User: The target is a type II toxin-antitoxin system RelE/ParE family toxin from Chitinophagaceae.

Target sequence: MPKYFITKKAVEDLTAIWEYTFETWSERQADKYYAMLAATFEQILEHPEMGKKYPEVDAGLMGLRVGKHIVFYRMMPANDIEVIRILHQSMDLKSRMEE

Starting antibody Fv (heavy chain H: and light chain L:, each numbered sequentially): VH: QVQLVQSGAEVKKPGASVKVSCETSGYTFTSFAISWVRQAPGHGLEWMGWINPSSGKTNYAQKLQGRVTMTTDTSTSTAYMELRSLRSDDTAVYYCARHRLFGYKGYYWGQGTLVTVSS VL: DIQMTQSPSSVSASVGDRVTITCRASQGDYIIVAWFQHKPGKAPKLLIYADDKLQSGVPSRFSGSGSGTDFTLTISSLQPEDFATYYCQQFHSGTSTFGQGTRLEIK

Modelled complex:
Amino acid sequence: MPKYFITKKAVEDLTAIWEYTFETWSERQADKYYAMLAATFEQILEHPEMGKKYPEVDAGLMGLRVGKHIVFYRMMPANDIEVIRILHQSMDLKSRMEE
Amino acid sequence: QVQLVQSGAEVKKPGASVKVSCETSGYTFTSFAISWVRQAPGHGLEWMGWINPSSGKTNYAQKLQGRVTMTTDTSTSTAYMELRSLRSDDTAVYYCARHRLFGYKGYYWGQGTLVTVSS
Amino acid sequence: DIQMTQSPSSVSASVGDRVTITCRASQGDYIIVAWFQHKPGKAPKLLIYADDKLQSGVPSRFSGSGSGTDFTLTISSLQPEDFATYYCQQFHSGTSTFGQGTRLEIK
């Protein structure tokens, strides 16, 4: 059965998004948005081809737009996926990916 | 405020089943995972598994695979854990806990349910 | 499932001491760790999440660190209320395990 693996940076990205959403809107909205982003990982496992290719950022990189963010992932052996980063659509993606 | 209220203590015979409930309040039920954790007398904490209420997806500890079923009822914001084919070493306090899926902030626990398995 | 080996299994310390507890995962990349305090008759209490982040309402004398397979909880200046059993919990690829616990006792 395919699995998803989440980088430390992606966990940090989720945390920062929650904090920003909490400060900007509410705890309820932050919790809902966080859950929506997290649920996307299962969707990617089921249909990994639904993302867009981002070769200009890094070779083999895929991205799926969710709300105002892009969930970046890469395919692994056995059809597993690696969730690499979750970045706001307006960010300098190449620069943030190299952090 | 977040609350998790569990069903009362149970006494069971070996071979029976037990189903523990965990009624939640004070948050959006489908936005968080529910884990089940138990502690046998004189032992440490043992993770049993978790359920995502929004999808119904479950993940169980390998030791318990085939004996445990976790479910939810979103209309009552209640999680359930059923353990089948009970043995004396299943005697423990059973906890439900709510937490965020990744990073695991916001871990709130129920009061615990003592399940005693004896002949 | 990934095994978490916690050490020491018990420690005897005095108020004011610095105490360090470690957990080692049996394998892996993508390990995320939380730390809990557990007192008899009470539910466990989250101290540290996501390896090194302090839970709201937890005193700043608690800190977490670690990377790869090795993780630590540090109590910088032990207080009377800190005598308890401490657990690490790892999360990896949809499953989880606890360490066996560390009992922190008053000397």

Model: All structures here are computer models, and every effect on binding is predicted from them rather than measured.

User: Is the H:S31Y variant predicted to be a stronger binder?

Model: Yes, stronger. In the first heavy-chain loop, H:S31 touches only the target's D31. Tyrosine keeps that contact and reaches K32 and A35 along the same helix, so covering more helical surface probably explains the gain. This design becomes the running best.

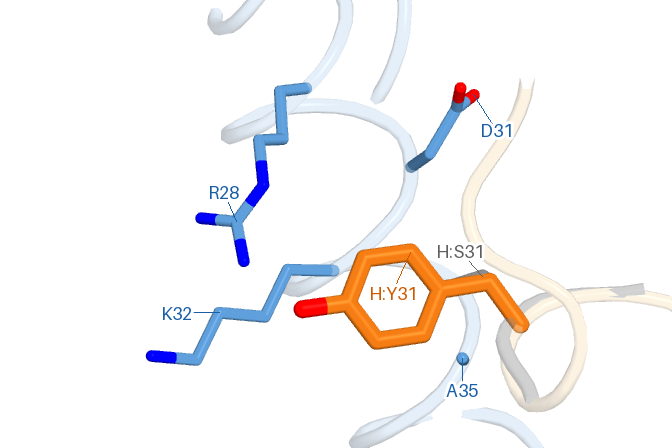
H:S31Y beside the target's D31, K32 and A35, with the old side chain gray, the new one orange and target residues blue. Only one of the repeated predictions is pictured each time, with dashes for its possible hydrogen bonds; a bond that most other predictions lack is treated as absent in the text.

User: Is H:L101H with L:S93Y worth pursuing for predicted binding?

Model: No, it binds worse in the model. Histidine sits more fully against A38 than leucine does, and tyrosine in the third light-chain loop adds K3 to serine's F5 contact. However, neighboring L:H92 loses F5. The tyrosine may crowd this strand, or the polar histidine may suit A38 poorly. Both are dropped.

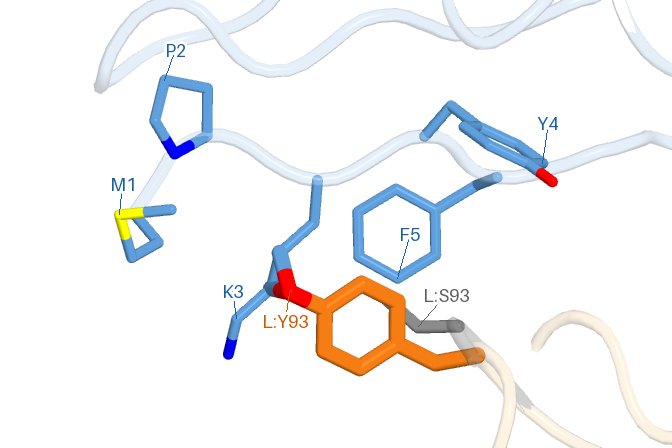
L:S93Y with the target's K3, Y4 and F5.

User: Tell me whether L:H92Y leaves predicted binding better or worse than the running best.

Model: Neither; it looks about equal. Histidine and tyrosine both rest against the target's F5, suggesting that either ring serves. L:H92 stays.

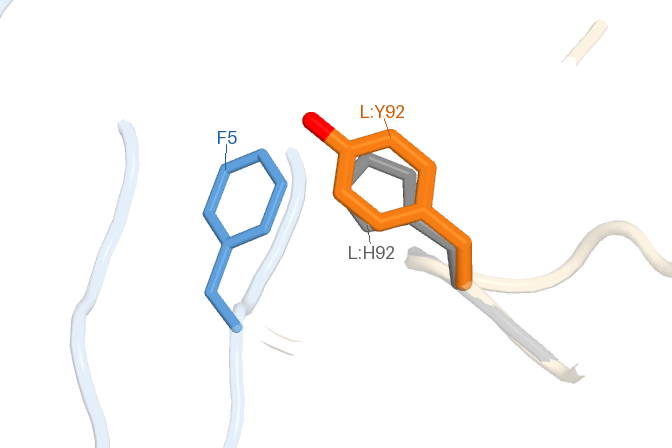
L:H92Y next to the target's F5.

User: Do H:K57R and H:G103T together make a stronger binder in the model?

Model: Yes, stronger. Arginine stays against E42 but loses lysine's salt bridge, while H:N52 and H:S55 gain hydrogen bonds to that glutamate. In the third heavy-chain loop, threonine replaces a glycine with no steady contact. It nestles against Y34 and hydrogen-bonds to it through both side chain and backbone, as H:F102 gives up its own backbone bond there. Either site could supply the gain, and both replacements join the running best.

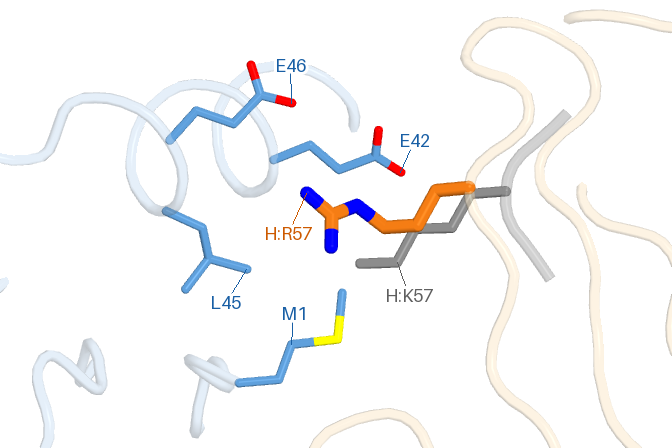
H:K57R near the target's E42, L45 and E46.

User: Going by the predictions, is H:W50M with L:G94F worth pursuing?

Model: Not for binding; it's essentially unchanged. H:W50 and L:G94 each only graze the target's Y4. Methionine loses that touch, phenylalanine settles against Y4, and L:S93 gains a hydrogen bond to its backbone. The added contacts bring no net benefit, and neither replacement is kept.

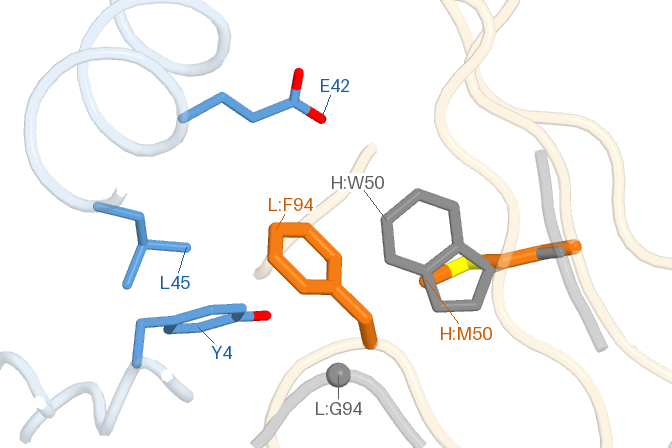
L:G94F and H:W50M with the target's Y4, E42 and L45.

User: Does L:Y30T with L:K53R leave modelled binding better or worse than the running best?

Model: Much worse. In the first light-chain loop, L:Y30 lies across F5, I6, T7 and E82 and hydrogen-bonds to E82, whereas threonine just brushes I6. Arginine keeps lysine's T15 contact and moves the salt bridge from E12 to E19. L:S93 also loses a contact with K3. Losing the tyrosine's broad footprint is the likeliest cause, though it isn't tested alone. Both are discarded.

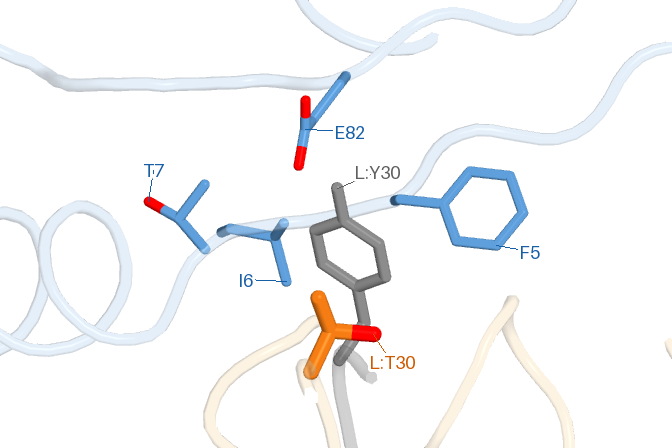
L:Y30T against the target's F5, I6, T7 and E82.

User: Is the H:W50F variant expected to bind more strongly?

Model: No, about as well. Tryptophan only skims Y4, and the smaller phenylalanine has no steady target contact, so there seems little to lose. H:W50 stays.

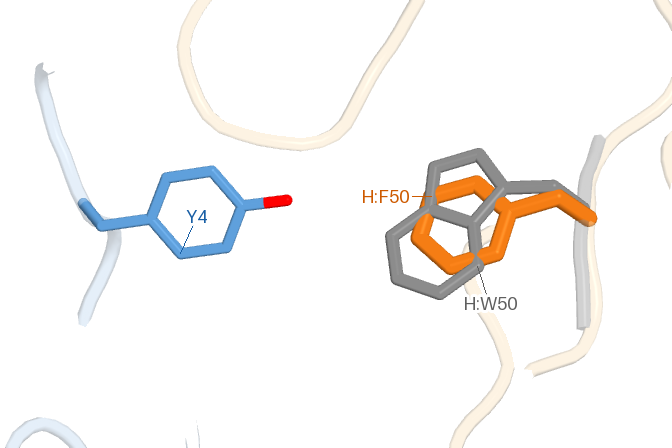
H:W50F near the target's Y4.

User: Is H:R100H with H:Y104M worth pursuing for predicted binding?

Model: Yes, it binds better in the model. Like arginine, histidine lies against W18 and Y34, but it meets D31 with a hydrogen bond instead of a salt bridge. Neither residue at H:104 makes steady contact. Nearby, H:T103 takes over L14 from H:F102 and loses its backbone bond to Y34, while L:F91 gains Y4. A compact ring may fit the aromatic patch better, or methionine may reshape the loop indirectly. Both enter the running best.

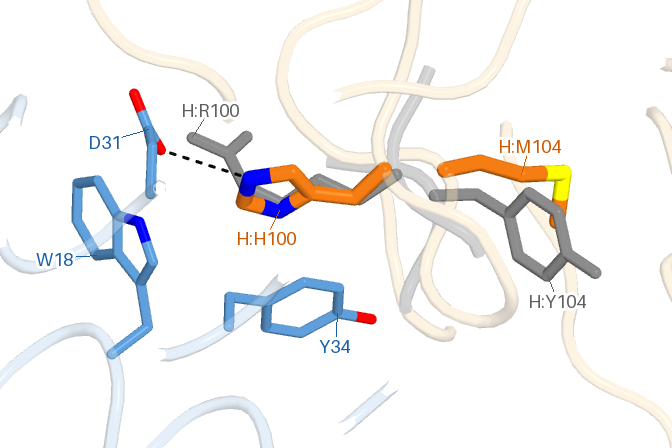
H:R100H and H:Y104M with the target's W18, D31 and Y34.

User: Tell me whether H:H100R with L:S93W is predicted to bind better or worse than the running best.

Model: Far worse. Arginine restores the D31 salt bridge, but L14 passes back to H:F102 and L:F91 loses Y4. Tryptophan touches K3 and Y4, where serine touches K3 and F5. Both designs with a large ring at L:93 fare worse, which hints at limited room, although undoing the histidine may also cost. Neither replacement is kept.

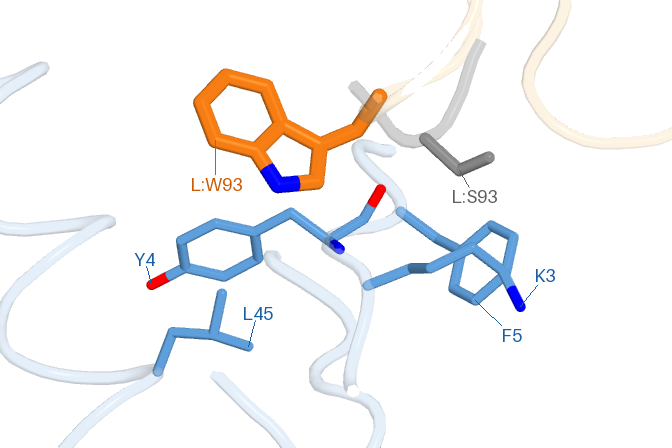
L:S93W beside the target's K3, Y4 and F5.

User: Is the variant with H:Y31M and L:D51S a stronger binder in the predictions?

Model: No, it binds about as well. Methionine covers D31, K32 and A35 as tyrosine does, so reach may matter more than a ring. Serine gives up aspartate's salt bridge to K8, and the L:I31 backbone bond to K8 and the L:K53 salt bridge to E12 go too. Relief of the like-charge pairing between L:D52 and E12 may offset those losses. The running best stands.

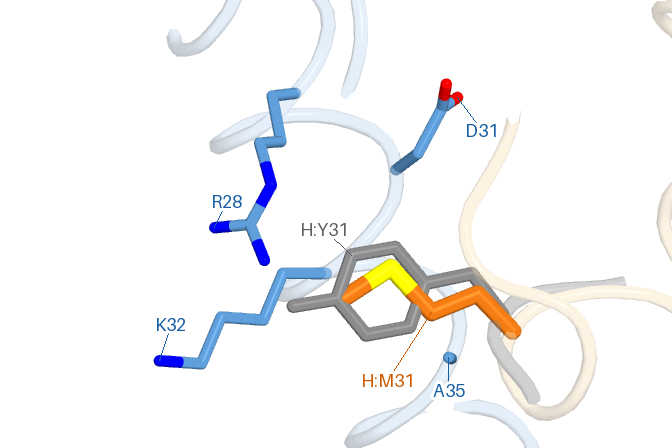
H:Y31M along the target's D31, K32 and A35.

User: Does the model make H:F32W worth pursuing?

Model: Not for binding; it's about the same. Both rings lean on the target's D31, and the larger one finds no new partner. H:F32 stays.

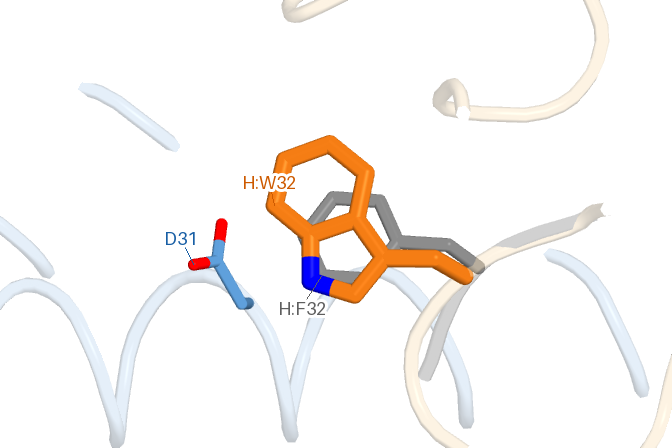
H:F32W next to the target's D31.

User: With H:F102L and H:K105I, is predicted binding better or worse than the running best?

Model: Worse. H:F102 sits among Y4, I6, A38 and F41, a hydrophobic patch where strand meets helix, and leucine no longer reaches A38. Isoleucine keeps lysine's W18 contact, but H:H100 shifts from W18 toward D31, and L:K53 loses its salt bridge to E12. Poorer filling of the patch is plausible, though either replacement could be responsible. Both are dropped.

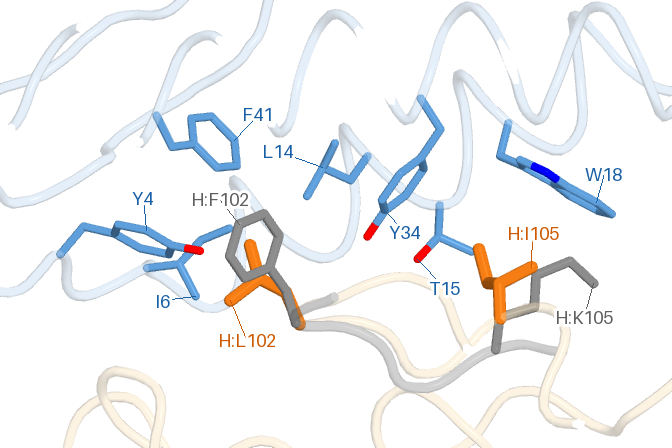
H:F102L and H:K105I with the target's Y4, I6, W18 and F41.

User: Is H:F102Y with H:T103S predicted to be a stronger binder?

Model: No, it binds about as well. Tyrosine keeps phenylalanine's contacts and adds a hydrogen bond to the A38 backbone. Serine still hydrogen-bonds to Y34 but, lacking threonine's methyl group, loses the close fit against L14 and Y34. Elsewhere, L:S93 gains a bond to the Y4 backbone, while the E42 hydrogen bonds and the A35 contact disappear. Gains and losses may cancel, and neither replacement is kept.

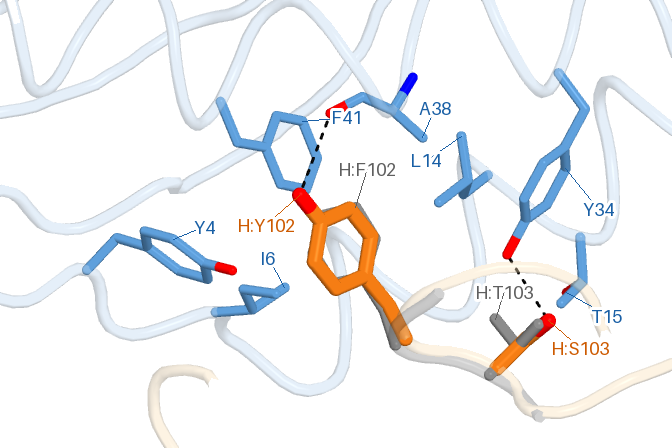
H:F102Y and H:T103S among the target's Y4, L14, Y34, A38 and F41.

User: Are H:S55Y and H:R57T together worth pursuing for modelled binding?

Model: Not for binding; it's about level. In the second heavy-chain loop, tyrosine trades serine's hydrogen bond to E42 for one to E46 and spreads over E42, Q43 and E46. Threonine touches E42 as arginine does. H:N52 loses its E42 bond and H:Y31 loses A35, so this looks like an even exchange. The running best stands.

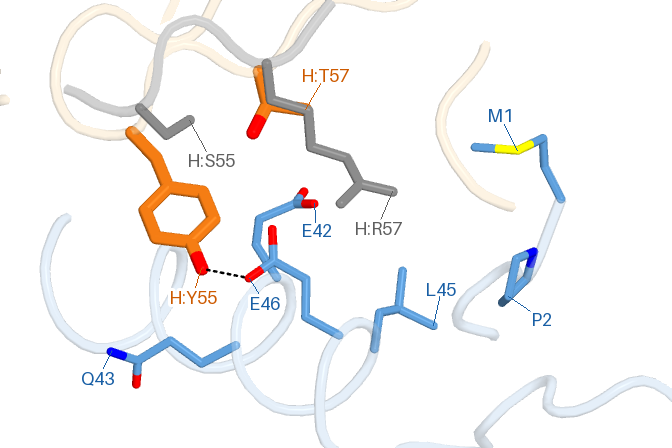
H:S55Y and H:R57T by the target's E42, Q43 and E46.

User: Tell me whether H:F102Y with L:Y49Q leaves predicted binding better or worse than the running best.

Model: Worse. Tyrosine again keeps phenylalanine's contacts, this time adding L14 without the A38 hydrogen bond. The framework residue L:Y49 grazes T15 and E19, and glutamine only T15. L:I31 loses its bond to K8, L:F91 loses Y4 and L:S93 loses K3. Since H:F102Y is tolerated alongside H:T103S, L:Y49Q may be unsettling the light-chain loops, but this pair can't establish that. Both are dropped.

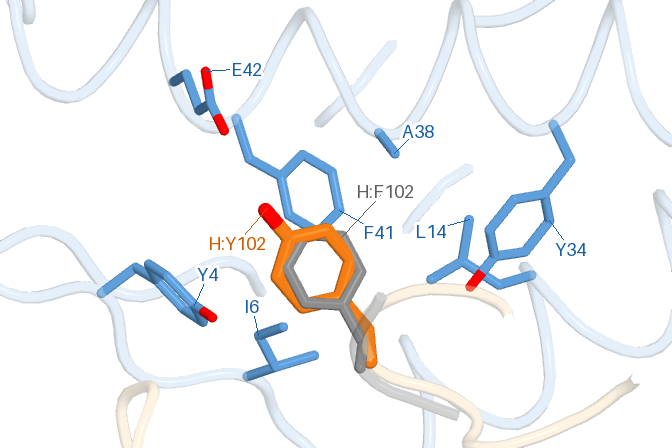
H:F102Y among the target's Y4, I6, L14, A38 and F41.

User: Is the H:T28S variant a stronger binder in the model?

Model: No, it binds about as well. Threonine in the first heavy-chain loop hardly meets the target's R28. Serine hydrogen-bonds to it, but H:Y31 loses A35. A bond at this edge probably gains little over one to water. H:T28 stays.

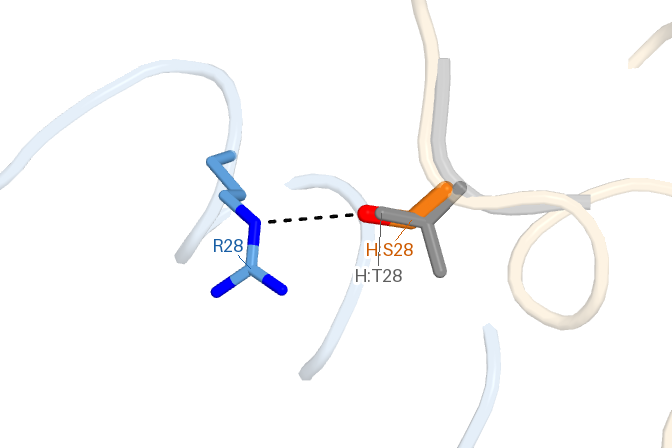
H:T28S beside the target's R28.

User: Is H:S55G with L:K53N worth pursuing for predicted binding?

Model: Not for binding; it's much the same. Glycine loses the E42 hydrogen bond, as does H:N52. Asparagine gives up lysine's E12 salt bridge and only skims T15 and E19. L:I31 loses its K8 bond, while L:D52 no longer sits close to E12. These polar links seem dispensable, or relieved repulsion compensates. Neither replacement is kept.

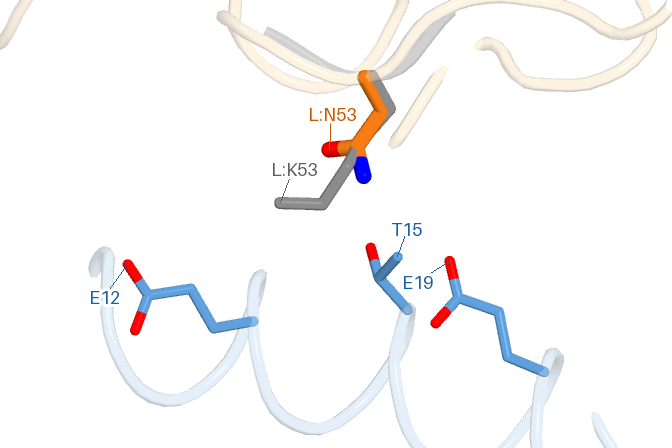
L:K53N near the target's E12, T15 and E19.

User: Does H:T28Q leave expected binding better or worse than the running best?

Model: Neither; it looks about equal. The longer glutamine lies against R28, which threonine only brushes. As with serine, closer contact here brings no clear benefit, so H:T28 stays.

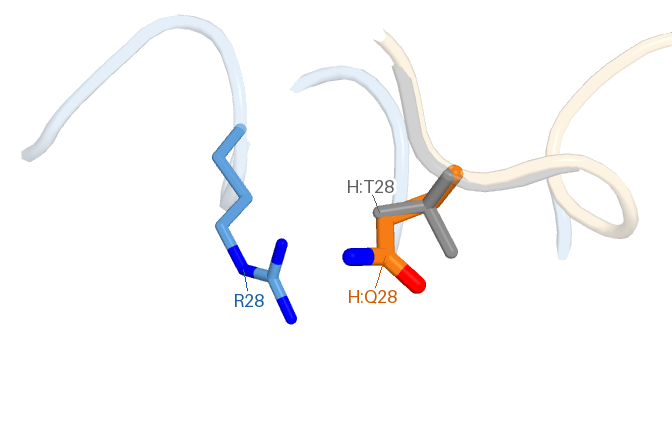
H:T28Q beside the target's R28.

User: Which design is best overall, and what does this target want from a binder?

Model: The best carries H:S31Y, H:K57R, H:R100H, H:G103T and H:Y104M. It is predicted to bind far better than the start, with a confidently modelled interface.

Final sequences: VH: QVQLVQSGAEVKKPGASVKVSCETSGYTFTYFAISWVRQAPGHGLEWMGWINPSSGRTNYAQKLQGRVTMTTDTSTSTAYMELRSLRSDDTAVYYCARHHLFTMKGYYWGQGTLVTVSS VL: DIQMTQSPSSVSASVGDRVTITCRASQGDYIIVAWFQHKPGKAPKLLIYADDKLQSGVPSRFSGSGSGTDFTLTISSLQPEDFATYYCQQFHSGTSTFGQGTRLEIK

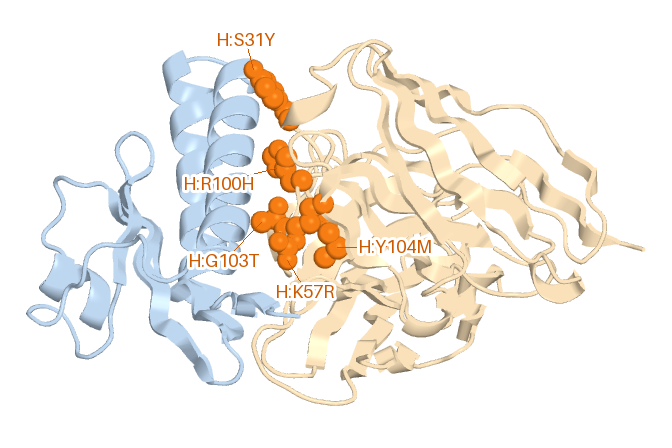
The whole final complex, with the target pale blue, the binder pale orange and side chains that differ from the start as orange spheres.

The predictions favor close coverage of the target's hydrophobic and aromatic surface. The third heavy-chain loop supplies much of it, with an aromatic ring at H:102 among Y4, I6, A38 and F41, threonine at H:103 against L14 and Y34, and histidine at H:100 beside W18, Y34 and D31. On either side, they favor tyrosine at L:30, spanning F5 to T7 and bonding to E82, and a side chain at H:31 long enough to reach K32 and A35, such as tyrosine or methionine. Only H:S31Y improves predicted binding as a lone replacement, so the other preferences rest on pairs.

The models argue against shrinking L:Y30, putting leucine at H:102 or a bulky ring at L:93, and perhaps replacing L:Y49, again on paired evidence. Individual polar links to K8, E12 and E42 appear negotiable, and extra contact with R28 or larger rings at H:32 and L:92 bring no predicted gain.